# A helical minibinder on an AraC effector-binding domain

The surface covered by the binder combined two helical segments, strand residues bearing hydrophobic side chains, and a rim of largely polar loops. It belonged to an AraC effector-binding domain-containing protein from *Staphylococcus simiae*. None of the binders described here was made or assayed, and all structures and binding effects were predicted.

Target sequence: MDYKVKHLEALNLIGVTKSYSNGTEAQQHIADFWQQFFNMQWEQTLVAQSNNQLPGFLGVLLPHDNGRMDYMIAVSTDIEDDSEFETIQLAASKYMVVEAKGAVPKAIQHKMSEIHDYLANNHDISAKHAPFFEFYGEGDTSSDNYTTELWIPIN

Starting binder sequence: SEEKKEELRKALEEVEERIEKGEYEDIEEVMEEIRELGKKYLDEEELSEVELGEVILSAYVVGEKEEGDMEEEEIIKKYGLKFVEFALKRLD

Predicted structure:
């Protein structure tokens, strides 16, 4: 599996979060959450608040106790506290960055099989309290030439 | 503990046998059982790895179900066994 290793300094995020009982429930409903995000017109507000440290949207899987999983739709920001949107900070970390080329969501879904196999044979992930995120940069997500980045924290 | 890991290994091997015998109705039943076994036997770090593996595999399963090319029985056998193997490899 082709990937790059990148180091990212601490990253402040602002966005909206939905909570799920486990990762399977999250995956079954993440598309619905993105639809709600666009229907609520939160995109325009969050784009205005982006500092473009990572220019685009992040879909962040945030693990919690007892298998609970939050999913946050966010942008990178300089804002540390906000009354309307949730703010969090991702700690500085090293990441395995995997590219999923093709239209969203199919390209991402297919790449997840490769990532799953890789992780089955490698114990280098930063599992505890280590969010995994999808990065959606500028471009047409329905295009076969679009590339989504999958950022997996590693030790 | 090594005793808990051995108990989990046996429990996971029993899940594997039930998959091969066609005893599950859907893939969600398999994932829930493995998740509950992880909660019972694994420490927080080990459990987090299994939970991340679940969420990653579930993304692929959702895509496979949307394509409609596989029956649920085929999904259970292919992806249930992959998740069992993932969990077993955390015990080495």
């Amino acid at each position: 599996m082709d990937y790059k290793v990148k180091h990212l300094e601490a990253l402040n995020l602002i966005g909206v979060t939905k909570s799920y009982s486990n990762g399977t429930e999250a995956q079954q409903h993440i598309a619905d959450f993105w639809q709600q995000f666009f229907n609520m017109q939160w995109e325009q507000t969050l784009v205005a608040q982006s500092n473009n440290q990572l220019p685009g949207f992040l879909g962040v899987l945030l693990p919690h106790d007892n298998g609970r999983m939050d999913y946050m739709i966010a942008v990178s920001t300089d804002i540390e506290d906000d009354s309307e949107f949730e703010t969090i900070q991702l700690a500085a970390s090293k990441y395995m960055v995997v590219e999923a080329k093709g239209a969203v969501p199919k390209a991402i879904q297919h790449k997840m099989s490769e990532i799953h196999d890789y992780l089955a044979n490698n114990h280098d992930i930063s599992a505890k309290h280590a969010p995994f995120f999808e990065f959606y940069g500028e471009g047409d997500t329905s295009s076969d030439n679009y590339t989504t980045e999958l950022w997996i924290p590693i030790n | 503990s090594e005793e808990k890991k051995e108990e989990l290994r046996k429990a996971l091997e029993e899940v594997e046998e039930r998959i091969e015998k066609g005893e599950y109705e859907d893939i969600e039943e398999v994932m829930e059982e493995i998740r509950e076994l992880g909660k019972k036997y694994l420490d927080e770090e080990e459990l987090s790895e299994v939970e991340l593996g679940e969420v990653i595999l579930s993304a692929y399963v959702v895509g496979e179900k949307e394509e409609g090319d596989m029956e649920e029985e085929e999904i259970i056998k292919k992806y249930g066994l992959k998740f069992v193997e993932f969990a077993l490899k955390r015990l080495d």

The 92-residue binder laid helix 3 across this surface, flanked by helices 2 and 4. Each variant carried a pair of binder mutations and was compared with the current lead, the best design up to that point.

## Helix 3 and its flanking contacts

With Glu54 to Met and Val62 to Arg, the binder was predicted to bind far less avidly. Glu54 had hydrogen-bonded to target Thr24, which methionine could not readily do, and Val62 had rested against target Gln27 and Gln28. The variant could not be placed reliably on the target, so its new contacts were unknown.

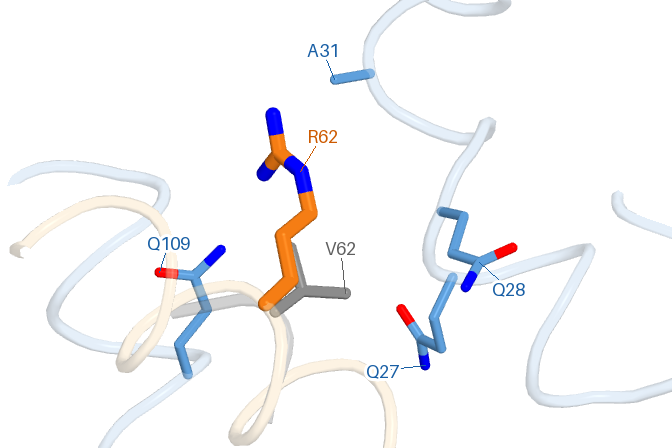
Val62 to Arg near target Gln27 and Gln28, overlaid on the earlier design's pose, with the old side chain gray, the new one orange and target residues blue. Here and below, any dashes link polar atoms that lie close in one sampled model; a bond that most other predictions lack is treated as absent in the text.

The variant combining Arg90 to Val with Asp92 to Arg was expected to bind less avidly than the current lead. Arg90 had hydrogen-bonded to target His123 and the backbone of target Leu119 and Ala120, whereas valine made no lasting contact. Arg92 lay against target His123, apparently without compensating.

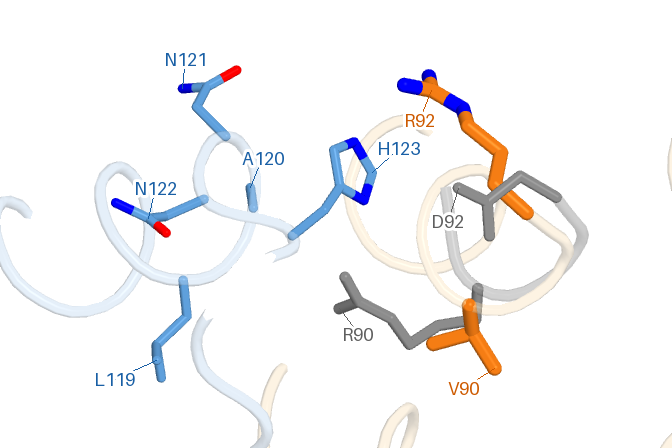
Arg90 to Val and Asp92 to Arg beside target Leu119, Ala120 and His123.

The Leu57 to Val and Ala59 to Leu variant was dropped, its predicted binding being far worse. Leu57 had contacted target His116, and Ala59 had sat against target Gln27 and Met112. Leucine may have been too bulky at position 59, but no dependable model of the complex emerged to show this.

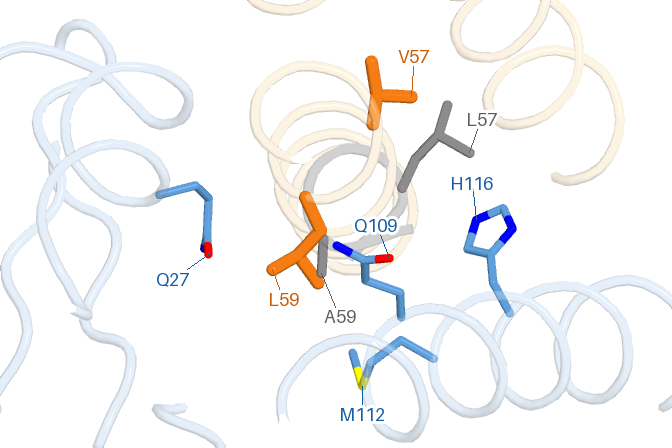
Leu57 to Val and Ala59 to Leu with target Gln27, Met112 and His116.

When Val55 to Ile and Ile56 to Leu were introduced, the complex was predicted to be tighter, and this variant became the current lead. Ile55 kept target Leu61 and Met69 as neighbors and reached target Phe132, giving up packing on target Gly23 and Gln27. Leu56 left that phenylalanine but stayed against target Met112, Ile115 and His116. Together they probably fitted the hydrophobic patch better.

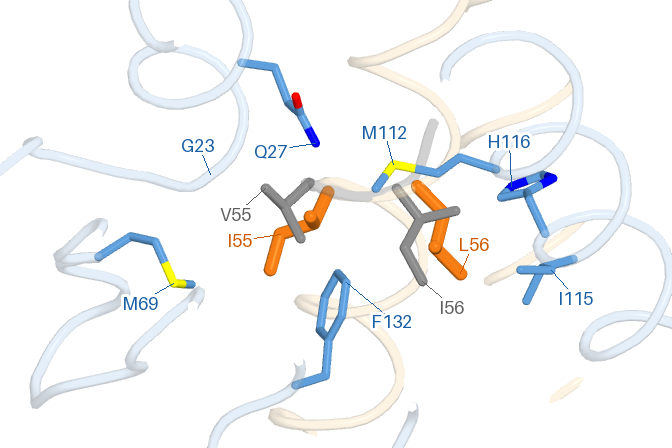
Val55 to Ile and Ile56 to Leu among target Met69, Met112, Ile115 and Phe132.

## The Asn22 to Gln28 edge of the target and other flanking sites

Following Arg35 to His and Glu51 to His, predicted affinity fell sharply. Position 35 traded packing on target Asn22 for a hydrogen bond to the backbone of target Asn66, and His51 settled against target Gly67, which glutamate had only grazed. Binder Lys39, Lys89 and Arg90 also lost contacts, possibly outweighing these gains.

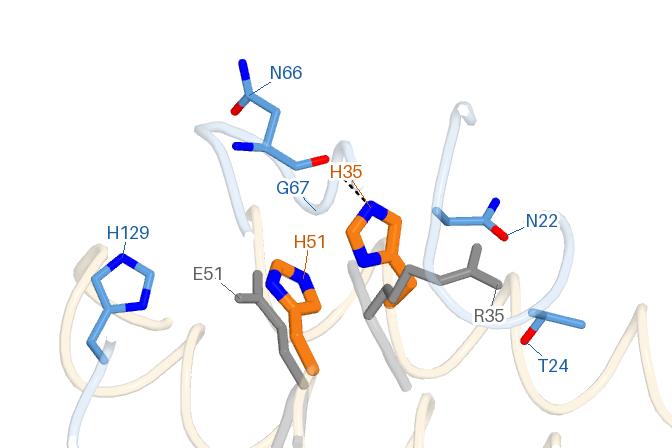
Arg35 to His and Glu51 to His near target Asn22, Asn66 and Gly67.

For Arg35 to Asn with Glu54 to Lys, the direction of predicted binding was steeply downward. Neither new residue held the target, so the contacts with target Asn22 and Thr24 at these positions disappeared. Lysine cannot accept hydrogen bonds as glutamate does, which may have contributed.

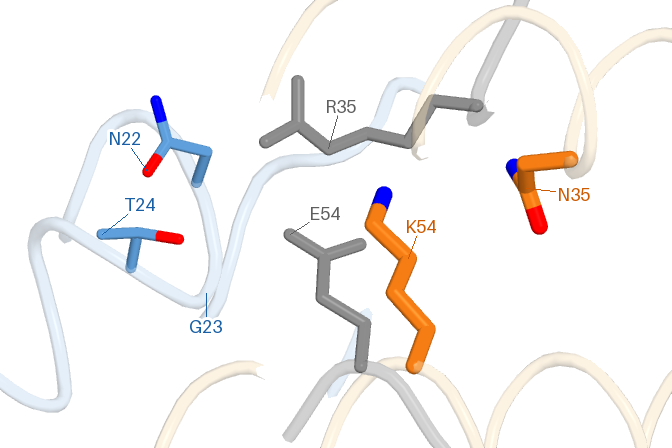
Arg35 to Asn and Glu54 to Lys near target Asn22, Gly23 and Thr24.

With Val62 to Tyr and Phe86 to Tyr, the binder was expected to bind much as before, and the current lead was retained. Tyr62 still lay on target Gln27 and Gln28, and Tyr86 on target His116, Leu119 and Ala120, suggesting that both sites had room to spare.

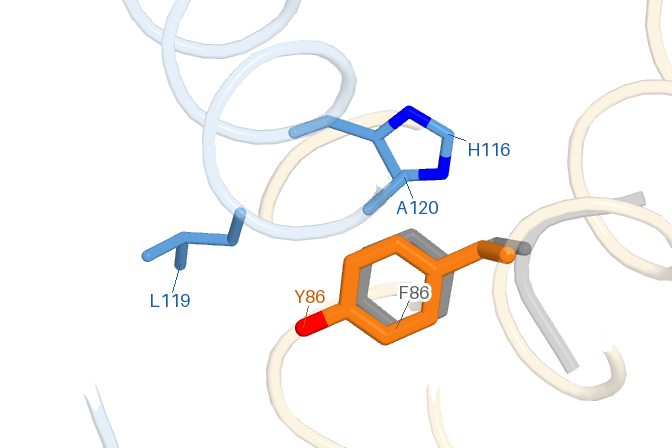
Phe86 to Tyr beside target His116, Leu119 and Ala120.

The Lys39 to Gln and Leu57 to Phe variant was predicted to bind far less avidly than the current lead. Gln39 lost the lysine's packing and hydrogen bond at target Asn66. Phe57, although larger than leucine, only brushed target His116, so added bulk did not improve that contact.

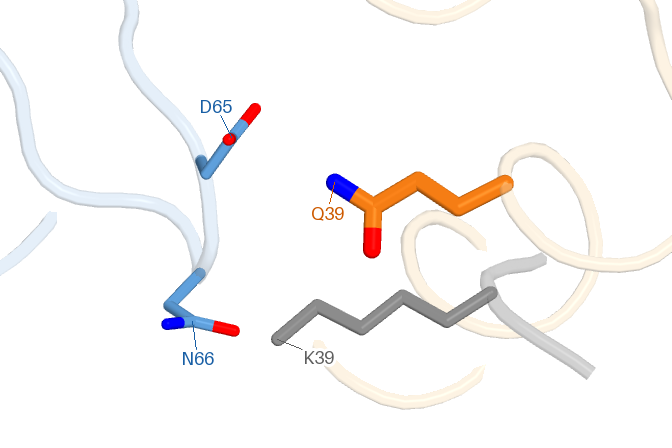
Lys39 to Gln near target Asp65 and Asn66.

## The target loop from Asn122 to His129

The Glu49 to Asn and Ala59 to Ser variant was kept as the current lead, with better predicted binding. Glu49 had lacked a stable partner, whereas asparagine hydrogen-bonded to target Ser126 and the backbone of target Ala127. Binder Glu45 also gained a bond to target Ser126. Ser59 remained against target Gln27 and Met112 but left Gln109. The new bonds offered a plausible explanation, although neither mutation was tried alone.

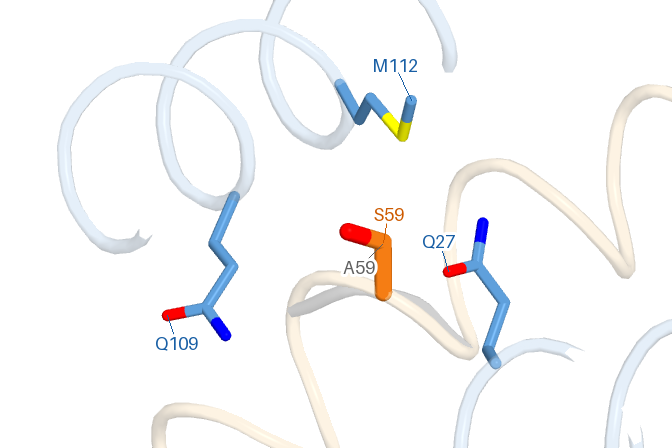
Ala59 to Ser among target Gln27, Gln109 and Met112.

When Glu51 to Met and Asp92 to Gln were introduced, the modelled complex was weaker. Met51 lost the glutamate's marginal contacts, while Gln92 packed against target His123, which aspartate had hardly reached. The hydrogen bonds from binder Glu45 and Asn49 to the target loop vanished, perhaps accounting for the decline.

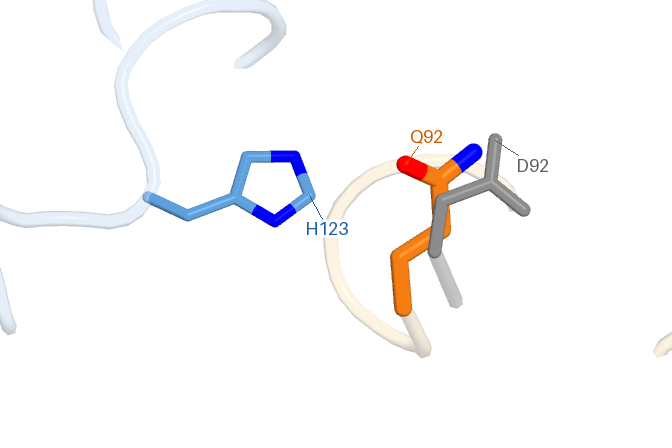
Asp92 to Gln beside target His123.

Computed affinity decreased greatly after Phe86 to Val and Arg90 to Leu. Val86 no longer reached target Leu119, and Leu90 could not replace the arginine's hydrogen bonds to the backbone of target Leu119 and Ile125. Binder Glu45 and Asn49 again lost their bonds to the loop.

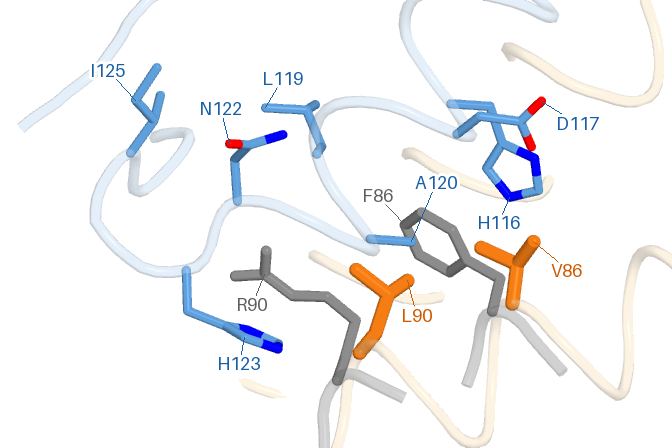
Phe86 to Val and Arg90 to Leu near target His116, Leu119, His123 and Ile125.

Glu45 to Lys with Ser48 to Asn moved predicted binding in neither direction, and the pair was not adopted. Position 48 extended its packing from target His129 to Ala127 and Lys128, but binder positions 45 and 49 stopped hydrogen-bonding to target Ser126. These effects may have cancelled.

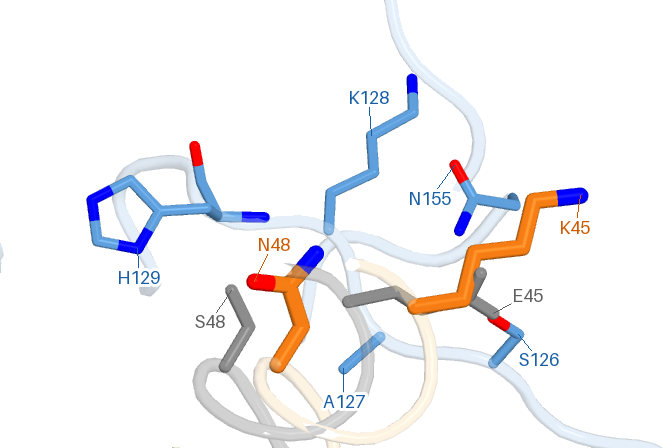
Glu45 to Lys and Ser48 to Asn along target Ser126 through His129.

With Lys82 to His and Arg90 to Tyr, the binder was expected to bind much less avidly. His82 lost the salt bridge to target Asp117, and Tyr90 found no stable contact in place of the arginine's bonds to the target backbone. Both sites seemed to suit long, positively charged side chains.

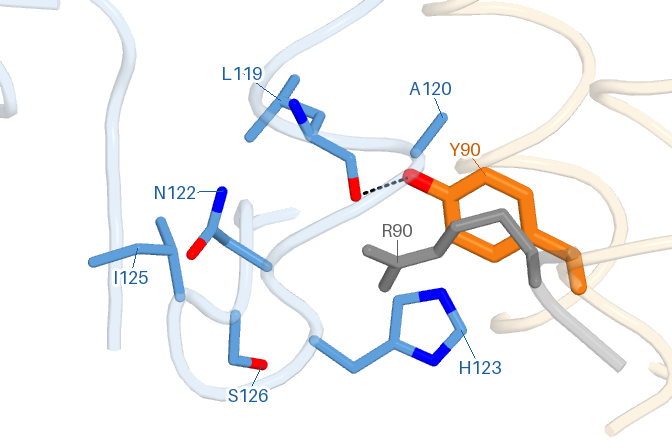
Arg90 to Tyr near target Leu119, His123 and Ile125.

The Ser59 to Asp and Arg90 to Phe variant was predicted to bind far less avidly than the current lead. Phe90 disengaged from the target, and the loop bonds of binder Glu45 and Asn49 were lost. Asp59 added contact with target Gln109 but placed a charge beside target Met112, where shedding water could have been costly.

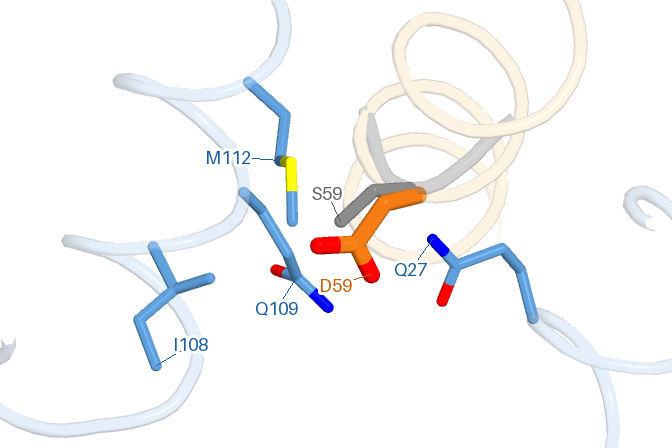
Ser59 to Asp among target Gln27, Ile108, Gln109 and Met112.

The Gly38 to Ala and Asp92 to Gln variant was predicted to bind better and became the current lead. The backbone of Gln92 hydrogen-bonded to target His123, and that of binder Gly53 to target His116. Position 38 had no stable target contact before or after, although alanine might have steadied helix 2. Since Gln92 had also appeared in a poorer variant, the gain could not be assigned to it alone.

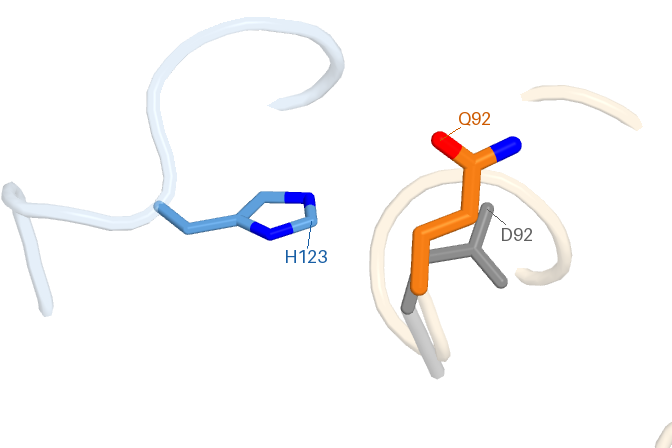
Asp92 to Gln next to target His123.

## The center of helix 3

When Leu56 to Ile and Leu57 to Val were introduced, the predicted complex was much weaker. Ile56 lost target Ile115, and Val57 scarcely reached target His116. Both side chains branch close to the backbone, which may have limited their reach and suited the helix less well.

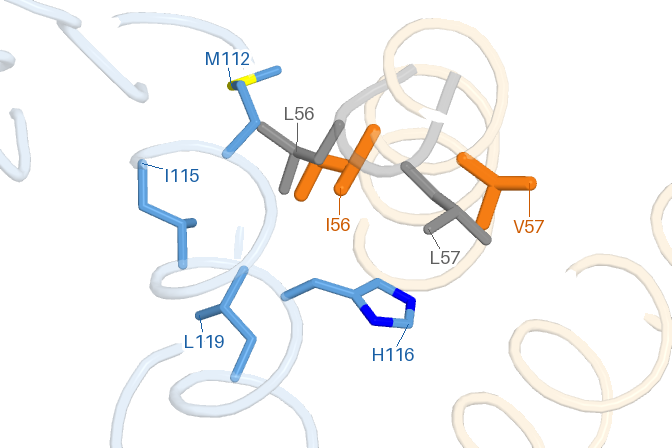
Leu56 to Ile and Leu57 to Val near target Met112, Ile115 and His116.

Following Ile55 to Val and Phe86 to Gln, expected affinity decreased steeply. Val55 contacted target Gly23 and Leu61 but lost Met69. Gln86 kept only target His116, leaving Leu119 and Ala120, a nonpolar patch that probably preferred an aromatic ring.

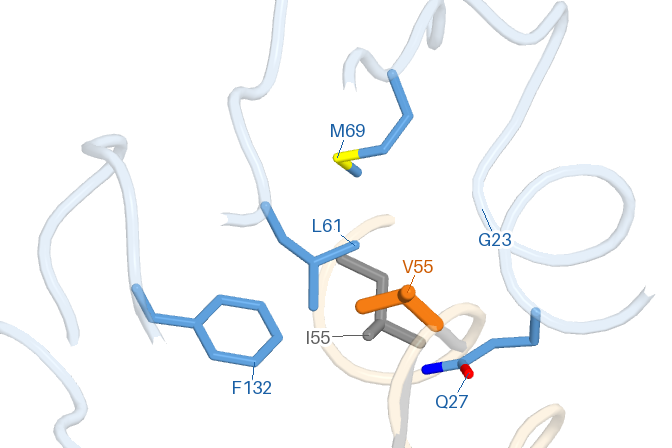
Ile55 to Val among target Gln27, Leu61, Met69 and Phe132.

For Glu51 to Arg with Leu57 to His, predicted binding moved downward. Arg51 formed a new salt bridge with target Asp65, but His57 made only glancing contact with target His116, where leucine had packed. Binder Glu28 and Arg35 also lost their respective contacts with target Gln28 and Asn22, and the salt bridge apparently did not offset these losses.

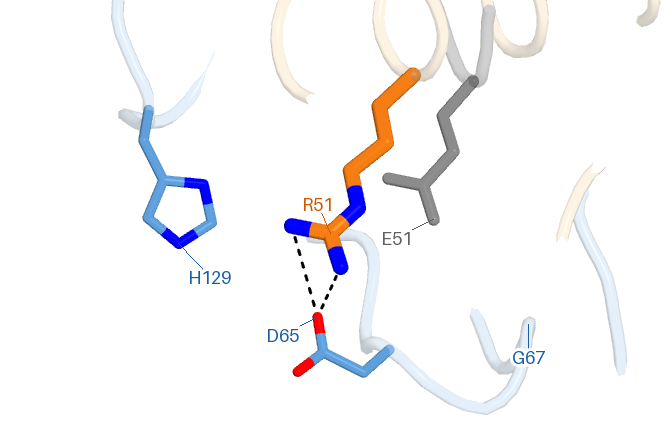
Glu51 to Arg near target Asp65, Gly67 and His129.

## The interface as a whole

The best design carried Gly38 to Ala, Glu49 to Asn, Val55 to Ile, Ile56 to Leu, Ala59 to Ser and Asp92 to Gln. It was predicted to bind far better than the starting design, with a confidently modelled interface.

Final binder sequence: SEEKKEELRKALEEVEERIEKGEYEDIEEVMEEIRELAKKYLDEEELSNVELGEILLSSYVVGEKEEGDMEEEEIIKKYGLKFVEFALKRLQ

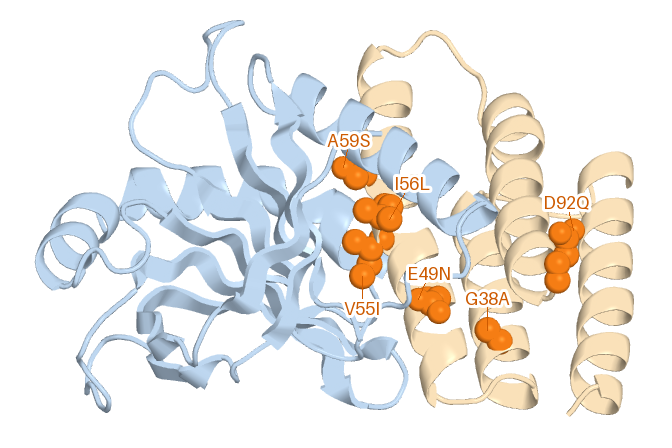
The final complex, with the target pale blue, the binder pale orange and side chains that differ from the start as orange spheres.

The predictions favored an aliphatic center of binder Leu52, Ile55, Leu56 and Leu57 against target Met69, Met112, Ile115, His116 and Phe132, with a small, uncharged residue at binder position 59. Around it they favored hydrogen bonds from binder Glu54 to target Thr24, and from binder Glu45 and Asn49 to the target loop at Ser126. On helix 4, the preferred residues were Lys82 opposite target Asp117, an aromatic ring at position 86, and Arg90 donating hydrogen bonds to the target backbone.

Because mutations came in pairs, these single-position preferences remained inferences. Nevertheless, every variant replacing binder Arg35, Glu51, Glu54, Leu57 or Arg90 fared worse. The predictions argued against those replacements, against bulk or charge at position 59, and against gaining a peripheral contact at the expense of established packing and hydrogen bonds.